# Nanobody substitutions at a ferredoxin surface

The target is a ferredoxin from Actinomycetota, or possibly one domain of it: MIKIYVDMDKCQHYGQCVFEAPEVFQLNADDKLEYQAEAPDDMLADLESAADVCPMQAIFLTKE

The starting binder is a nanobody (VHH) of 118 residues: QWQLVESGGGLVQAGGSLRLSCTASGFTGDFSLAGWYRQTAGNEREWVAFIYSSGNTTYADSVKGRFTISRDNAKNTVYLQMNSLKPEDTAVYYCAATALEEYGVVHWGQGTPVTVSS

Here is the predicted structure of the unmutated complex.
């Protein structure tokens, strides 16, 4: 189980993470990021890619 | 399922212009996010420009002031106007999009090559 946290004060909603992990990250109709707080362990590589591409480094992952 | 089809790539001299098009075939919804990536041989894809459902846009620093992303909702088409092209802009350009109400799926185009000669 991977826990996902996005610091919304840092997040600029660029959407690069959506293209890296679309099952976890989405943009809504107001251009704001929405995300799943948990994901299966097999998504770790996609989630790390999403966190790496975030220009504000707002995505944090905790493996449980 | 709907598909993205890119067009408009080709060979152009440095300082020239091209306009890329990306049309969503079979699409009847609204985009939540659409944009362009590009990839050179042996390198990872890099983002170029995004357009959002609101119409707001963002650009990579390497293309700001030279490229403009826009869309025509009546044609379900996203455009990338590329001006002041440099040899560094040589790449295969890929359109990508997600739709409102279609979570978990990113649609990618086939890629359209752009070559900028010095």
């Amino acid at each position: 189980m991977i826990k996902i946290y996005v610091d919304m004060d840092k997040c600029q909603h660029y959407g690069q993470c959506v293209f890296e992990a679309p099952e976890v990250f989405q943009l809504n109709a107001d251009d704001k990021l929405e995300y799943q707080a948990e994901a299966p362990d097999d998504m770790l590589a996609d989630l790390e890619s999403a966190a790496d591409v975030c220009p504000m480094q707002a995505i944090f992952l905790t493996k449980e | 399922q709907w598909q993205l089809v890119e067009s408009g790539g080709g060979l152009v001299q440095a300082g020239g212009s091209l306009r890329l098009s990306c049309t969503a075939s079979g699409f009847t919804g609204d985009f939540s996010l659409a944009g362009w990536y590009r990839q050179t041989a042996g390198n990872e894809r890099e983002w170029v420009a995004f357009i959002y459902s609101s119409g707001n846009t963002t650009y990579a620093d390497s293309v700001k002031g030279r490229f403009t992303i826009s869309r025509d909702n009546a044609k379900n088409t996203v455009y990338l106007q590329m001006n002041s092209l440099k040899p560094e802009d040589t790449a295969v350009y890929y359109c990508a999009a997600t739709a409102l109400e279609e979570y978990g799926v990113v649609h990618w185009g086939q890629g359209t090559p752009v070559t900028v000669s010095s």

The site on the target runs from a loop carrying Tyr14 and Gly15, through a helix bearing Val18, Phe19 and Glu20, to Pro22 and Glu23. It continues along strand residues Gln26, Leu27 and Asn28 to Ala29 and the acidic Asp30, Asp31 and Glu34.

All structures here are computer models, and the effects on binding are predicted from them, not measured. Numbering is sequential along each chain and follows no antibody scheme. Each variant is built on and compared with the current lead, the best design so far. At first this is the starting nanobody, which cannot be placed reliably on the target.

## CDR3 and the end of CDR2

What happens when T58I in CDR2 is combined with Y103G in CDR3?

Result: Predicted affinity is about the same, and neither substitution is kept. Binder Ile58 rests against target Tyr14, while Gly103, with no side chain, only grazes target Gln26. The start offers no dependable contacts for comparison, and the separate effects of the substitutions are unknown.

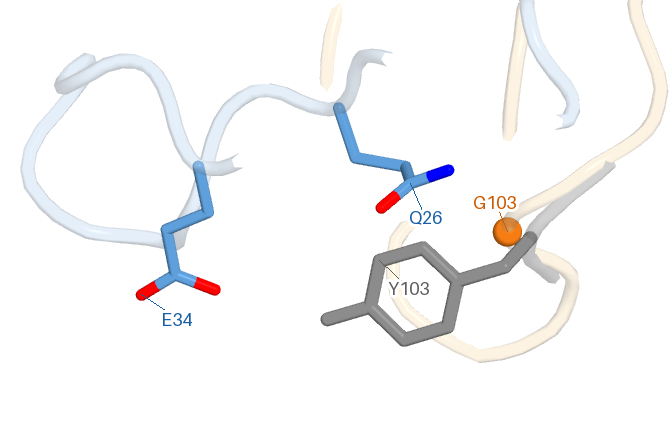
Y103G is shown near target Gln26 and Glu34, with the old side chain in gray, the new residue in orange and target residues in blue. In every panel, a dashed line is a polar contact in that particular model; the description keeps to bonds found in a majority of the models.

How does V106I, which adds a carbon to a branched CDR3 side chain, affect the design?

Result: The variant ranks about level with the start, which remains the current lead. Neither has a reliable placement, so contacts cannot explain the outcome.

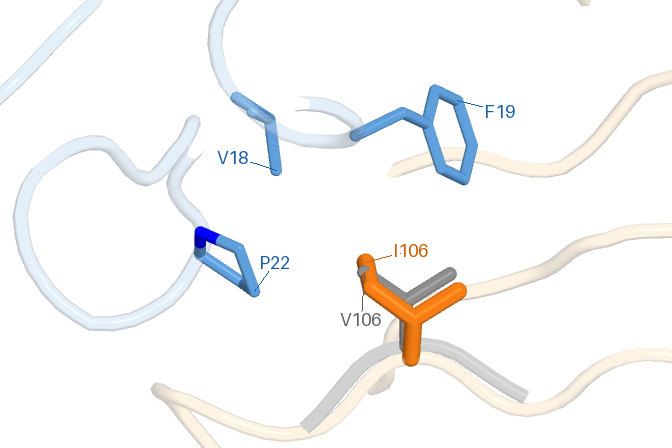
V106I is shown with target Val18, Phe19 and Pro22.

What does Y103K do in CDR3?

Result: Predicted affinity rises, and this variant becomes the current lead. The nanobody now takes a credible position, with its Lys103 lying against target Gln26. A flexible, positively charged side chain may suit this acidic target better than a rigid aromatic ring does.

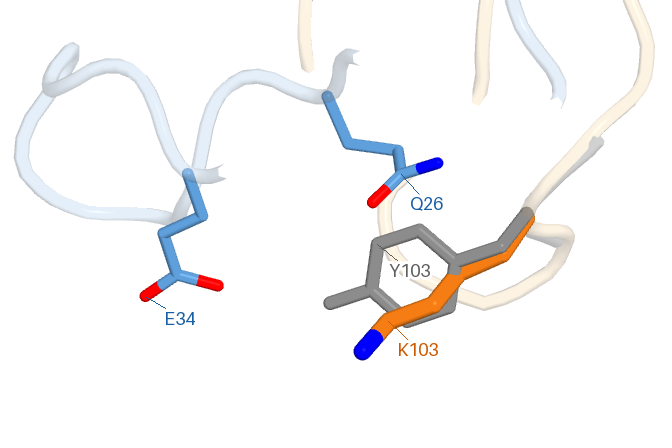
Y103K is shown with target Gln26 and Glu34.

## CDR2 and its neighbours

With Lys103 in place, what is the effect of Y52L in CDR2?

Result: The variant ranks lower. Binder Tyr52 hydrogen-bonds to the backbone of target Tyr14 and packs against target Tyr14, Leu27 and Asp31. Leucine still meets Leu27 and Asp31 but loses Tyr14, probably because it is shorter and has no hydroxyl. Elsewhere, binder Leu33 reaches target Val18 and binder Ser53 gains a hydrogen bond to target Asp31, while the backbone hydrogen bond between binder Gly104 and target Pro22 is lost.

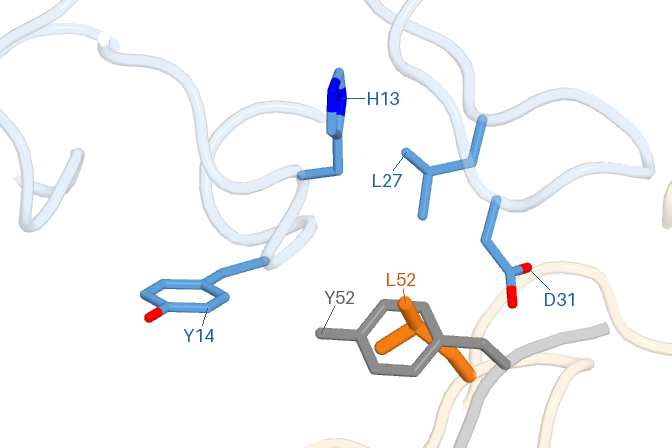
Y52L is shown among target His13, Tyr14, Leu27 and Asp31.

How does Y52D fare at the same position?

Result: Predicted affinity is lower than that of the current lead, and the nanobody's placement becomes uncertain. Aspartate is probably too short to span target Tyr14 and Leu27 as tyrosine does, and it would bring negative charge close to target Asp31.

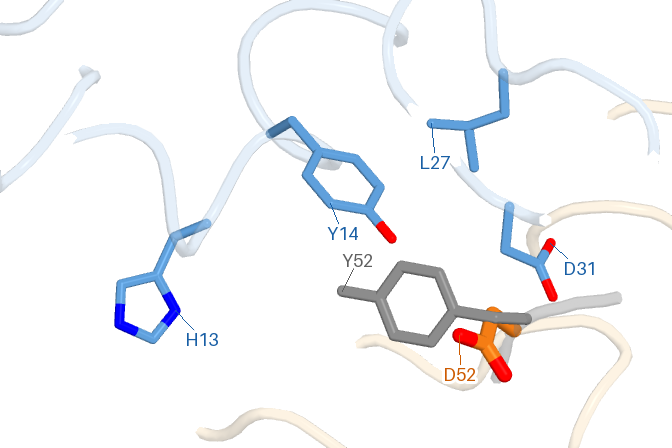
Y52D is shown among target His13, Tyr14, Leu27 and Asp31.

What follows from S32R in CDR1?

Result: This substitution is predicted to impair binding. Binder Ser32 only brushes target Leu27, and the arginine variant yields no trustworthy model of the complex. There may be too little room for a long side chain, though no new contacts are available to confirm this.

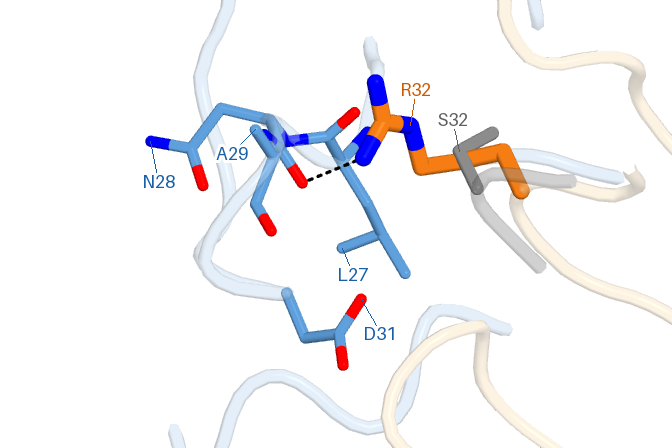
S32R is shown with target Leu27, Asn28, Ala29 and Asp31.

What happens when S53D in CDR2 is paired with T98R in CDR3?

Result: Predicted affinity falls sharply. In the current lead, binder Ser53 touches target Ala29 and hydrogen-bonds through its backbone to target Asp31, while binder Thr98 sits against target Phe19. The variant cannot be placed with confidence. Either an acid beside an acidic patch or a bulky charge at a hydrophobic contact could be responsible.

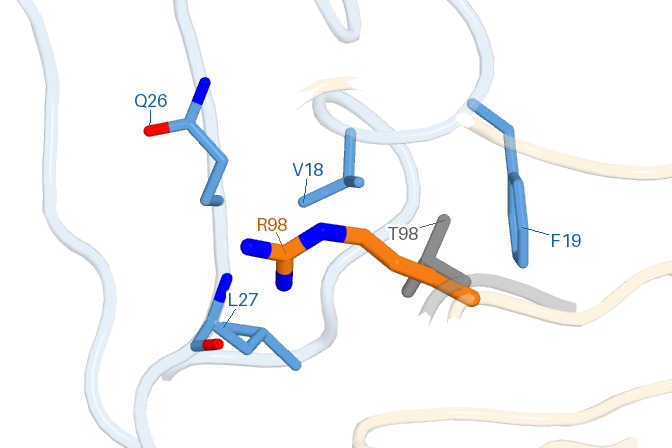
T98R is shown near target Val18, Phe19, Gln26 and Leu27, with the variant laid onto the earlier design's pose.

How does the design respond to S53F and S54R together in CDR2?

Result: The variant ranks higher and becomes the current lead, carrying both substitutions along with Lys103. Binder Phe53 keeps the serine's contacts with target Ala29 and Asp31. Binder Arg54 retains a backbone hydrogen bond to target Asp31 and gives up the serine's side-chain bond to it. In exchange, it packs along target Asp30 and Asp31, forms a salt bridge with Asp30 and hydrogen-bonds to the backbone of target Ala29.

The backbone bond between binder Gly104 and target Pro22 disappears. Charge pairing is a plausible source of the net gain, but neither substitution is tested alone.

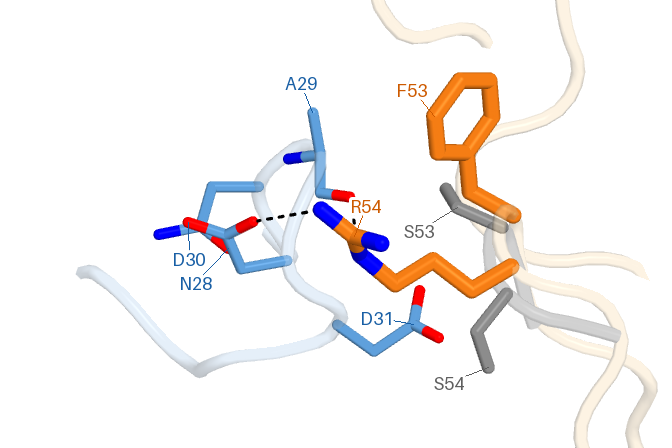
S53F and S54R are shown with target Asn28, Ala29, Asp30 and Asp31.

## Around target Tyr14, Phe19 and Leu27

What does A96W do at the base of CDR3?

Result: Predicted affinity is much lower. Binder Ala96 packs against target Phe19, and tryptophan touches both Phe19 and the adjacent Val18. However, binder Leu33 trades target Phe19 for Val18, and binder Trp47 and Phe50 lose target Tyr14. The large ring seems to wedge the surfaces out of register, so added local contact comes at the expense of the wider fit.

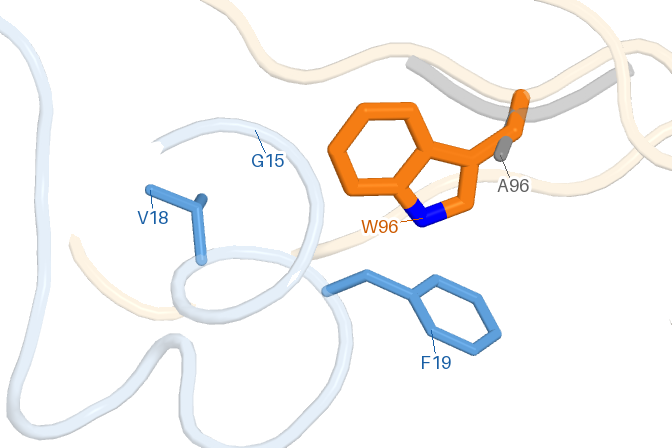
A96W is shown with target Gly15, Val18 and Phe19.

What is the effect of combining Y52V and F53R in CDR2?

Result: The variant ranks far lower. Binder Val52 touches only target Asp31, losing the tyrosine's hold on target Tyr14 and Leu27. Binder Arg53 keeps the backbone bond to Asp31 and replaces packing against target Ala29 with a hydrogen bond to its backbone, while binder Arg54 loses its own bond there. Binder Trp47 and Phe50 also part from target Tyr14, although Leu33 gains target Val18. Removal of the tyrosine is a likely cause, given Y52L and Y52D, but F53R may contribute.

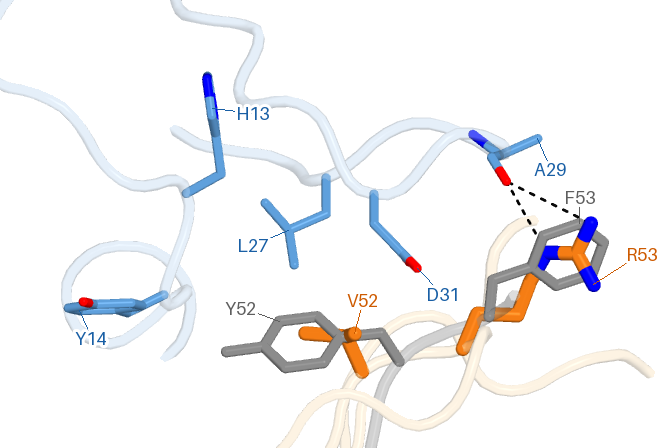
Y52V and F53R are shown with target Tyr14, Leu27, Ala29 and Asp31.

How does Y52D behave now that binder Phe53 and Arg54 sit beside it?

Result: Predicted affinity falls steeply, and no reliable binding position emerges. The altered neighbours apparently cannot stand in for the tyrosine's packing and its hydrogen bond to the backbone of target Tyr14.

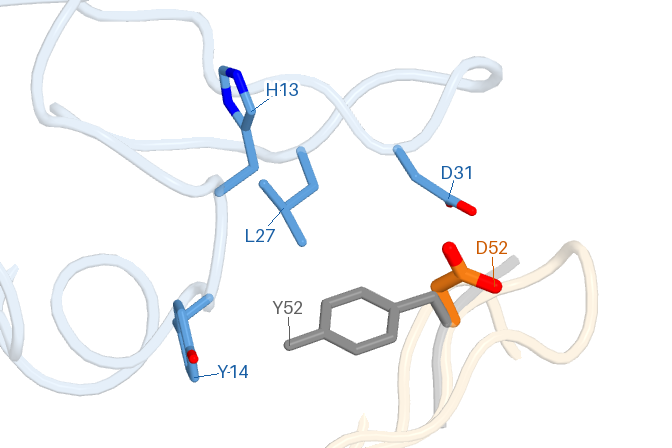
Y52D is shown near target Tyr14, Leu27 and Asp31, with the variant laid onto the earlier design's pose.

And how does S32R in CDR1 behave in this background?

Result: It is predicted to impair binding severely. Where binder Ser32 lightly touches target Leu27 and Asp31, arginine packs against Leu27 and hydrogen-bonds to its backbone. Meanwhile, binder Leu100 loses target Asn28. Making room for arginine may disturb CDR3, although these contacts only partly explain so large a drop.

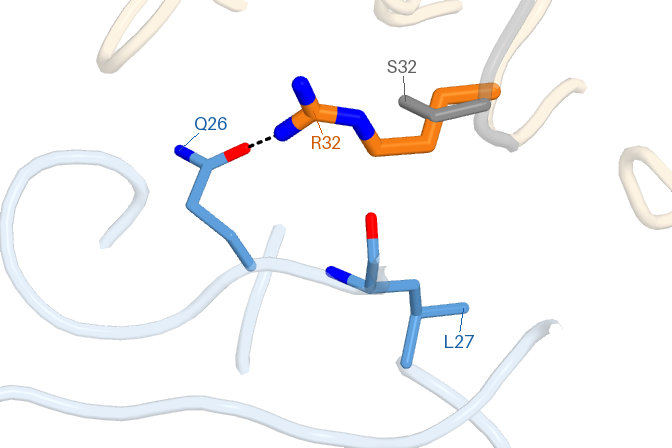
S32R is shown with target Gln26 and Leu27.

## The target helix and the residues beyond it

What happens with G104P in CDR3?

Result: The variant ranks lower. Binder Gly104 skims target Pro22, Glu23 and Gln26, whereas proline settles against Gln26. Further away, binder Thr58 loses target Tyr14 and binder Leu100 loses target Asn28. Proline restricts the backbone and may prevent a loop shape that glycine allows.

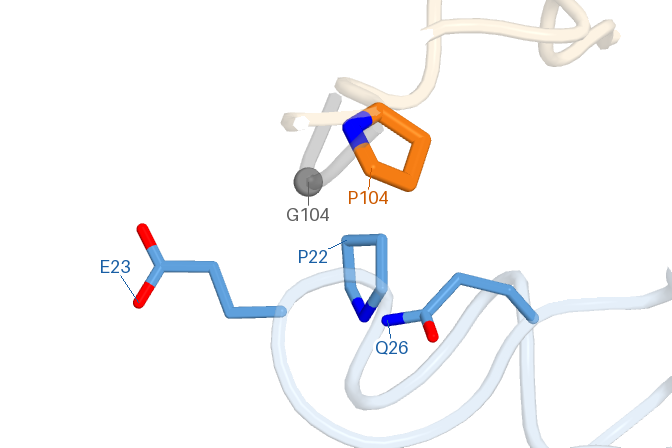
G104P is shown with target Pro22, Glu23 and Gln26.

What comes of pairing R54S in CDR2 with K103P in CDR3?

Result: Predicted affinity falls. Binder Ser54 hydrogen-bonds to target Asp31 but lacks the arginine's salt bridge to target Asp30 and its bond to the backbone of target Ala29. Binder Pro103 packs against target Gln26, which Lys103 hardly reaches in the current lead. Each substitution removes a positive charge near an acidic surface, and proline also stiffens the loop, so either could account for the loss.

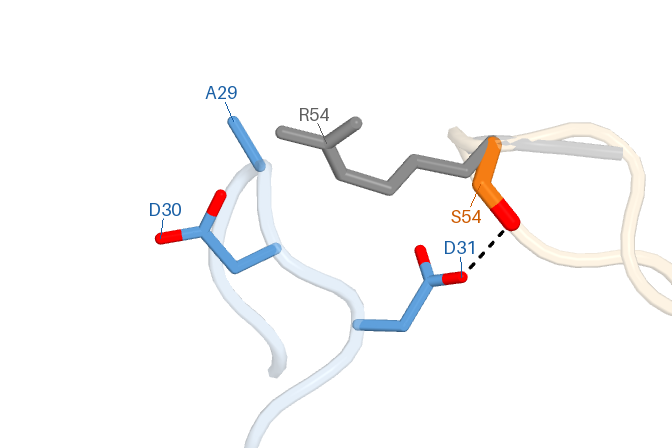
R54S is shown with target Ala29, Asp30 and Asp31.

How does G104I in CDR3 compare with the current lead?

Result: Its predicted affinity is lower. Isoleucine replaces the glycine's glancing contacts with packing against target Glu23, a poor chemical partner for a hydrophobic side chain. Taken with G104P, this suggests that the position benefits from glycine's small size or backbone freedom.

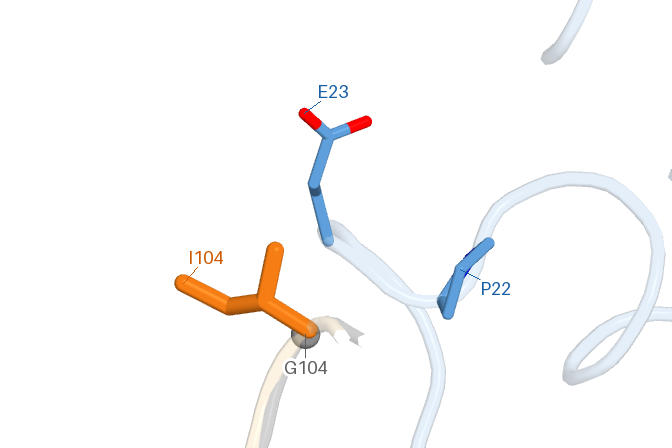
G104I is shown with target Pro22 and Glu23.

What does L33K do in CDR1?

Result: The variant ranks much lower. Binder Leu33 nestles among target Gly15, Phe19 and Leu27, and with lysine there the complex has no dependable arrangement. The likely cost is burying a charge in a nonpolar patch, even though the target as a whole is acidic.

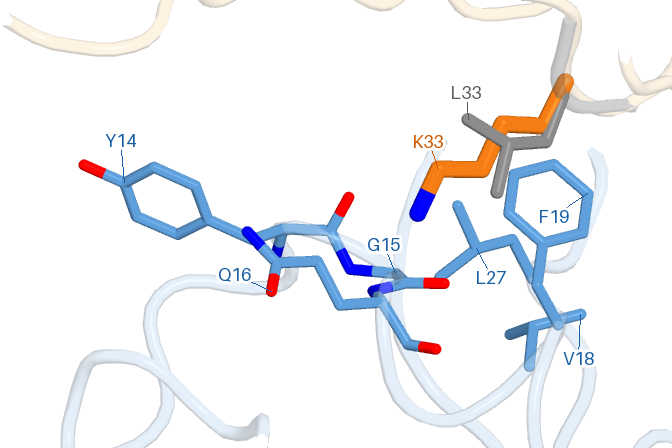
L33K is shown near target Gly15, Val18, Phe19 and Leu27, with the variant laid onto the earlier design's pose.

What is the effect of V106A in CDR3?

Result: The substitution is predicted to improve binding and is carried into the current lead. Like valine, binder Ala106 packs against target Phe19 and Pro22. Binder Leu33 gains target Val18, while binder Thr58 loses target Tyr14. A smaller side chain may let the surfaces settle closer, although the larger isoleucine makes little difference in the poorly placed starting design. The Val18 contact also appears in lower-ranking variants, so it cannot explain the gain by itself.

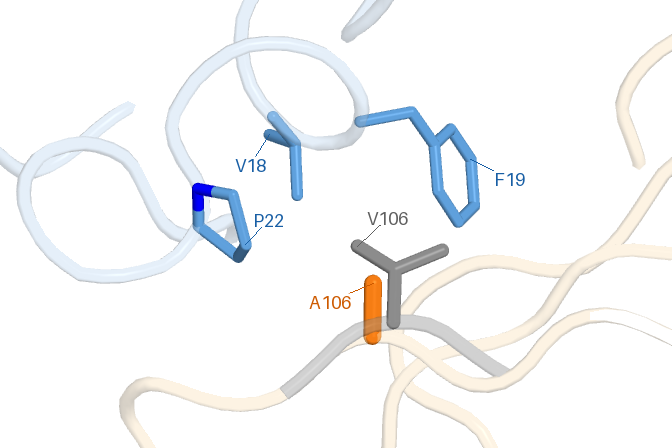
V106A is shown with target Val18, Phe19 and Pro22.

## The whole interface

The best design overall carries S53F, S54R, Y103K and V106A: QWQLVESGGGLVQAGGSLRLSCTASGFTGDFSLAGWYRQTAGNEREWVAFIYFRGNTTYADSVKGRFTISRDNAKNTVYLQMNSLKPEDTAVYYCAATALEEKGVAHWGQGTPVTVSS

It ranks far higher than the start, and its interface is modelled with moderate confidence.

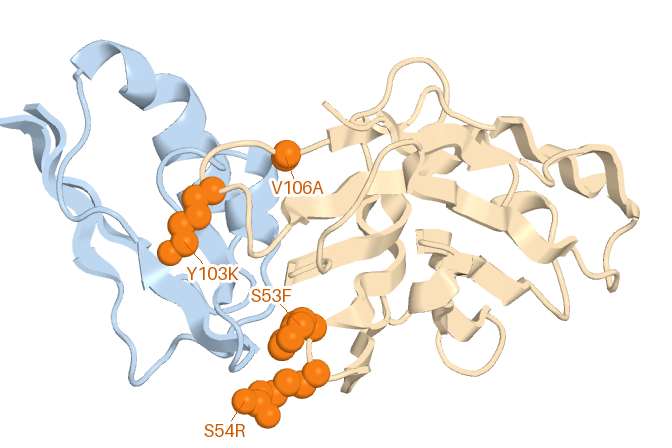
The final complex is shown with the target in pale blue, the binder in pale orange and the side chains that differ from the start as orange spheres.

The predictions favor a close hydrophobic fit around target Phe19, supplied by binder Leu33, Tyr37, Phe50, Ala96, Thr98, Ala106 and Trp108. Leucine suits position 33, and alanine suits 96 and 106. Next to this cluster, binder Trp47, Phe50 and Tyr52 hold target Tyr14. Tyrosine outranks every replacement tried at 52, probably because it combines reach, broad packing and a hydrogen bond to the target backbone.

Around the edge, the predictions favor long, positive side chains facing acids. In the final model, binder Arg54 forms a salt bridge with target Asp30, binder Lys103 with target Glu34, and the unvaried framework residue Arg45 with target Glu20. The gain with Arg54 is seen only together with Phe53. Binder positions 32 and 104 do best as serine and glycine among the residues tried.

The changes to avoid, according to these predictions, are a charge at binder position 33, a large side chain at 32 or 96, loss of the tyrosine at 52, and a rigid or bulky residue at 104. Aspartate at 53 with arginine at 98 is also strongly disfavored as a pair.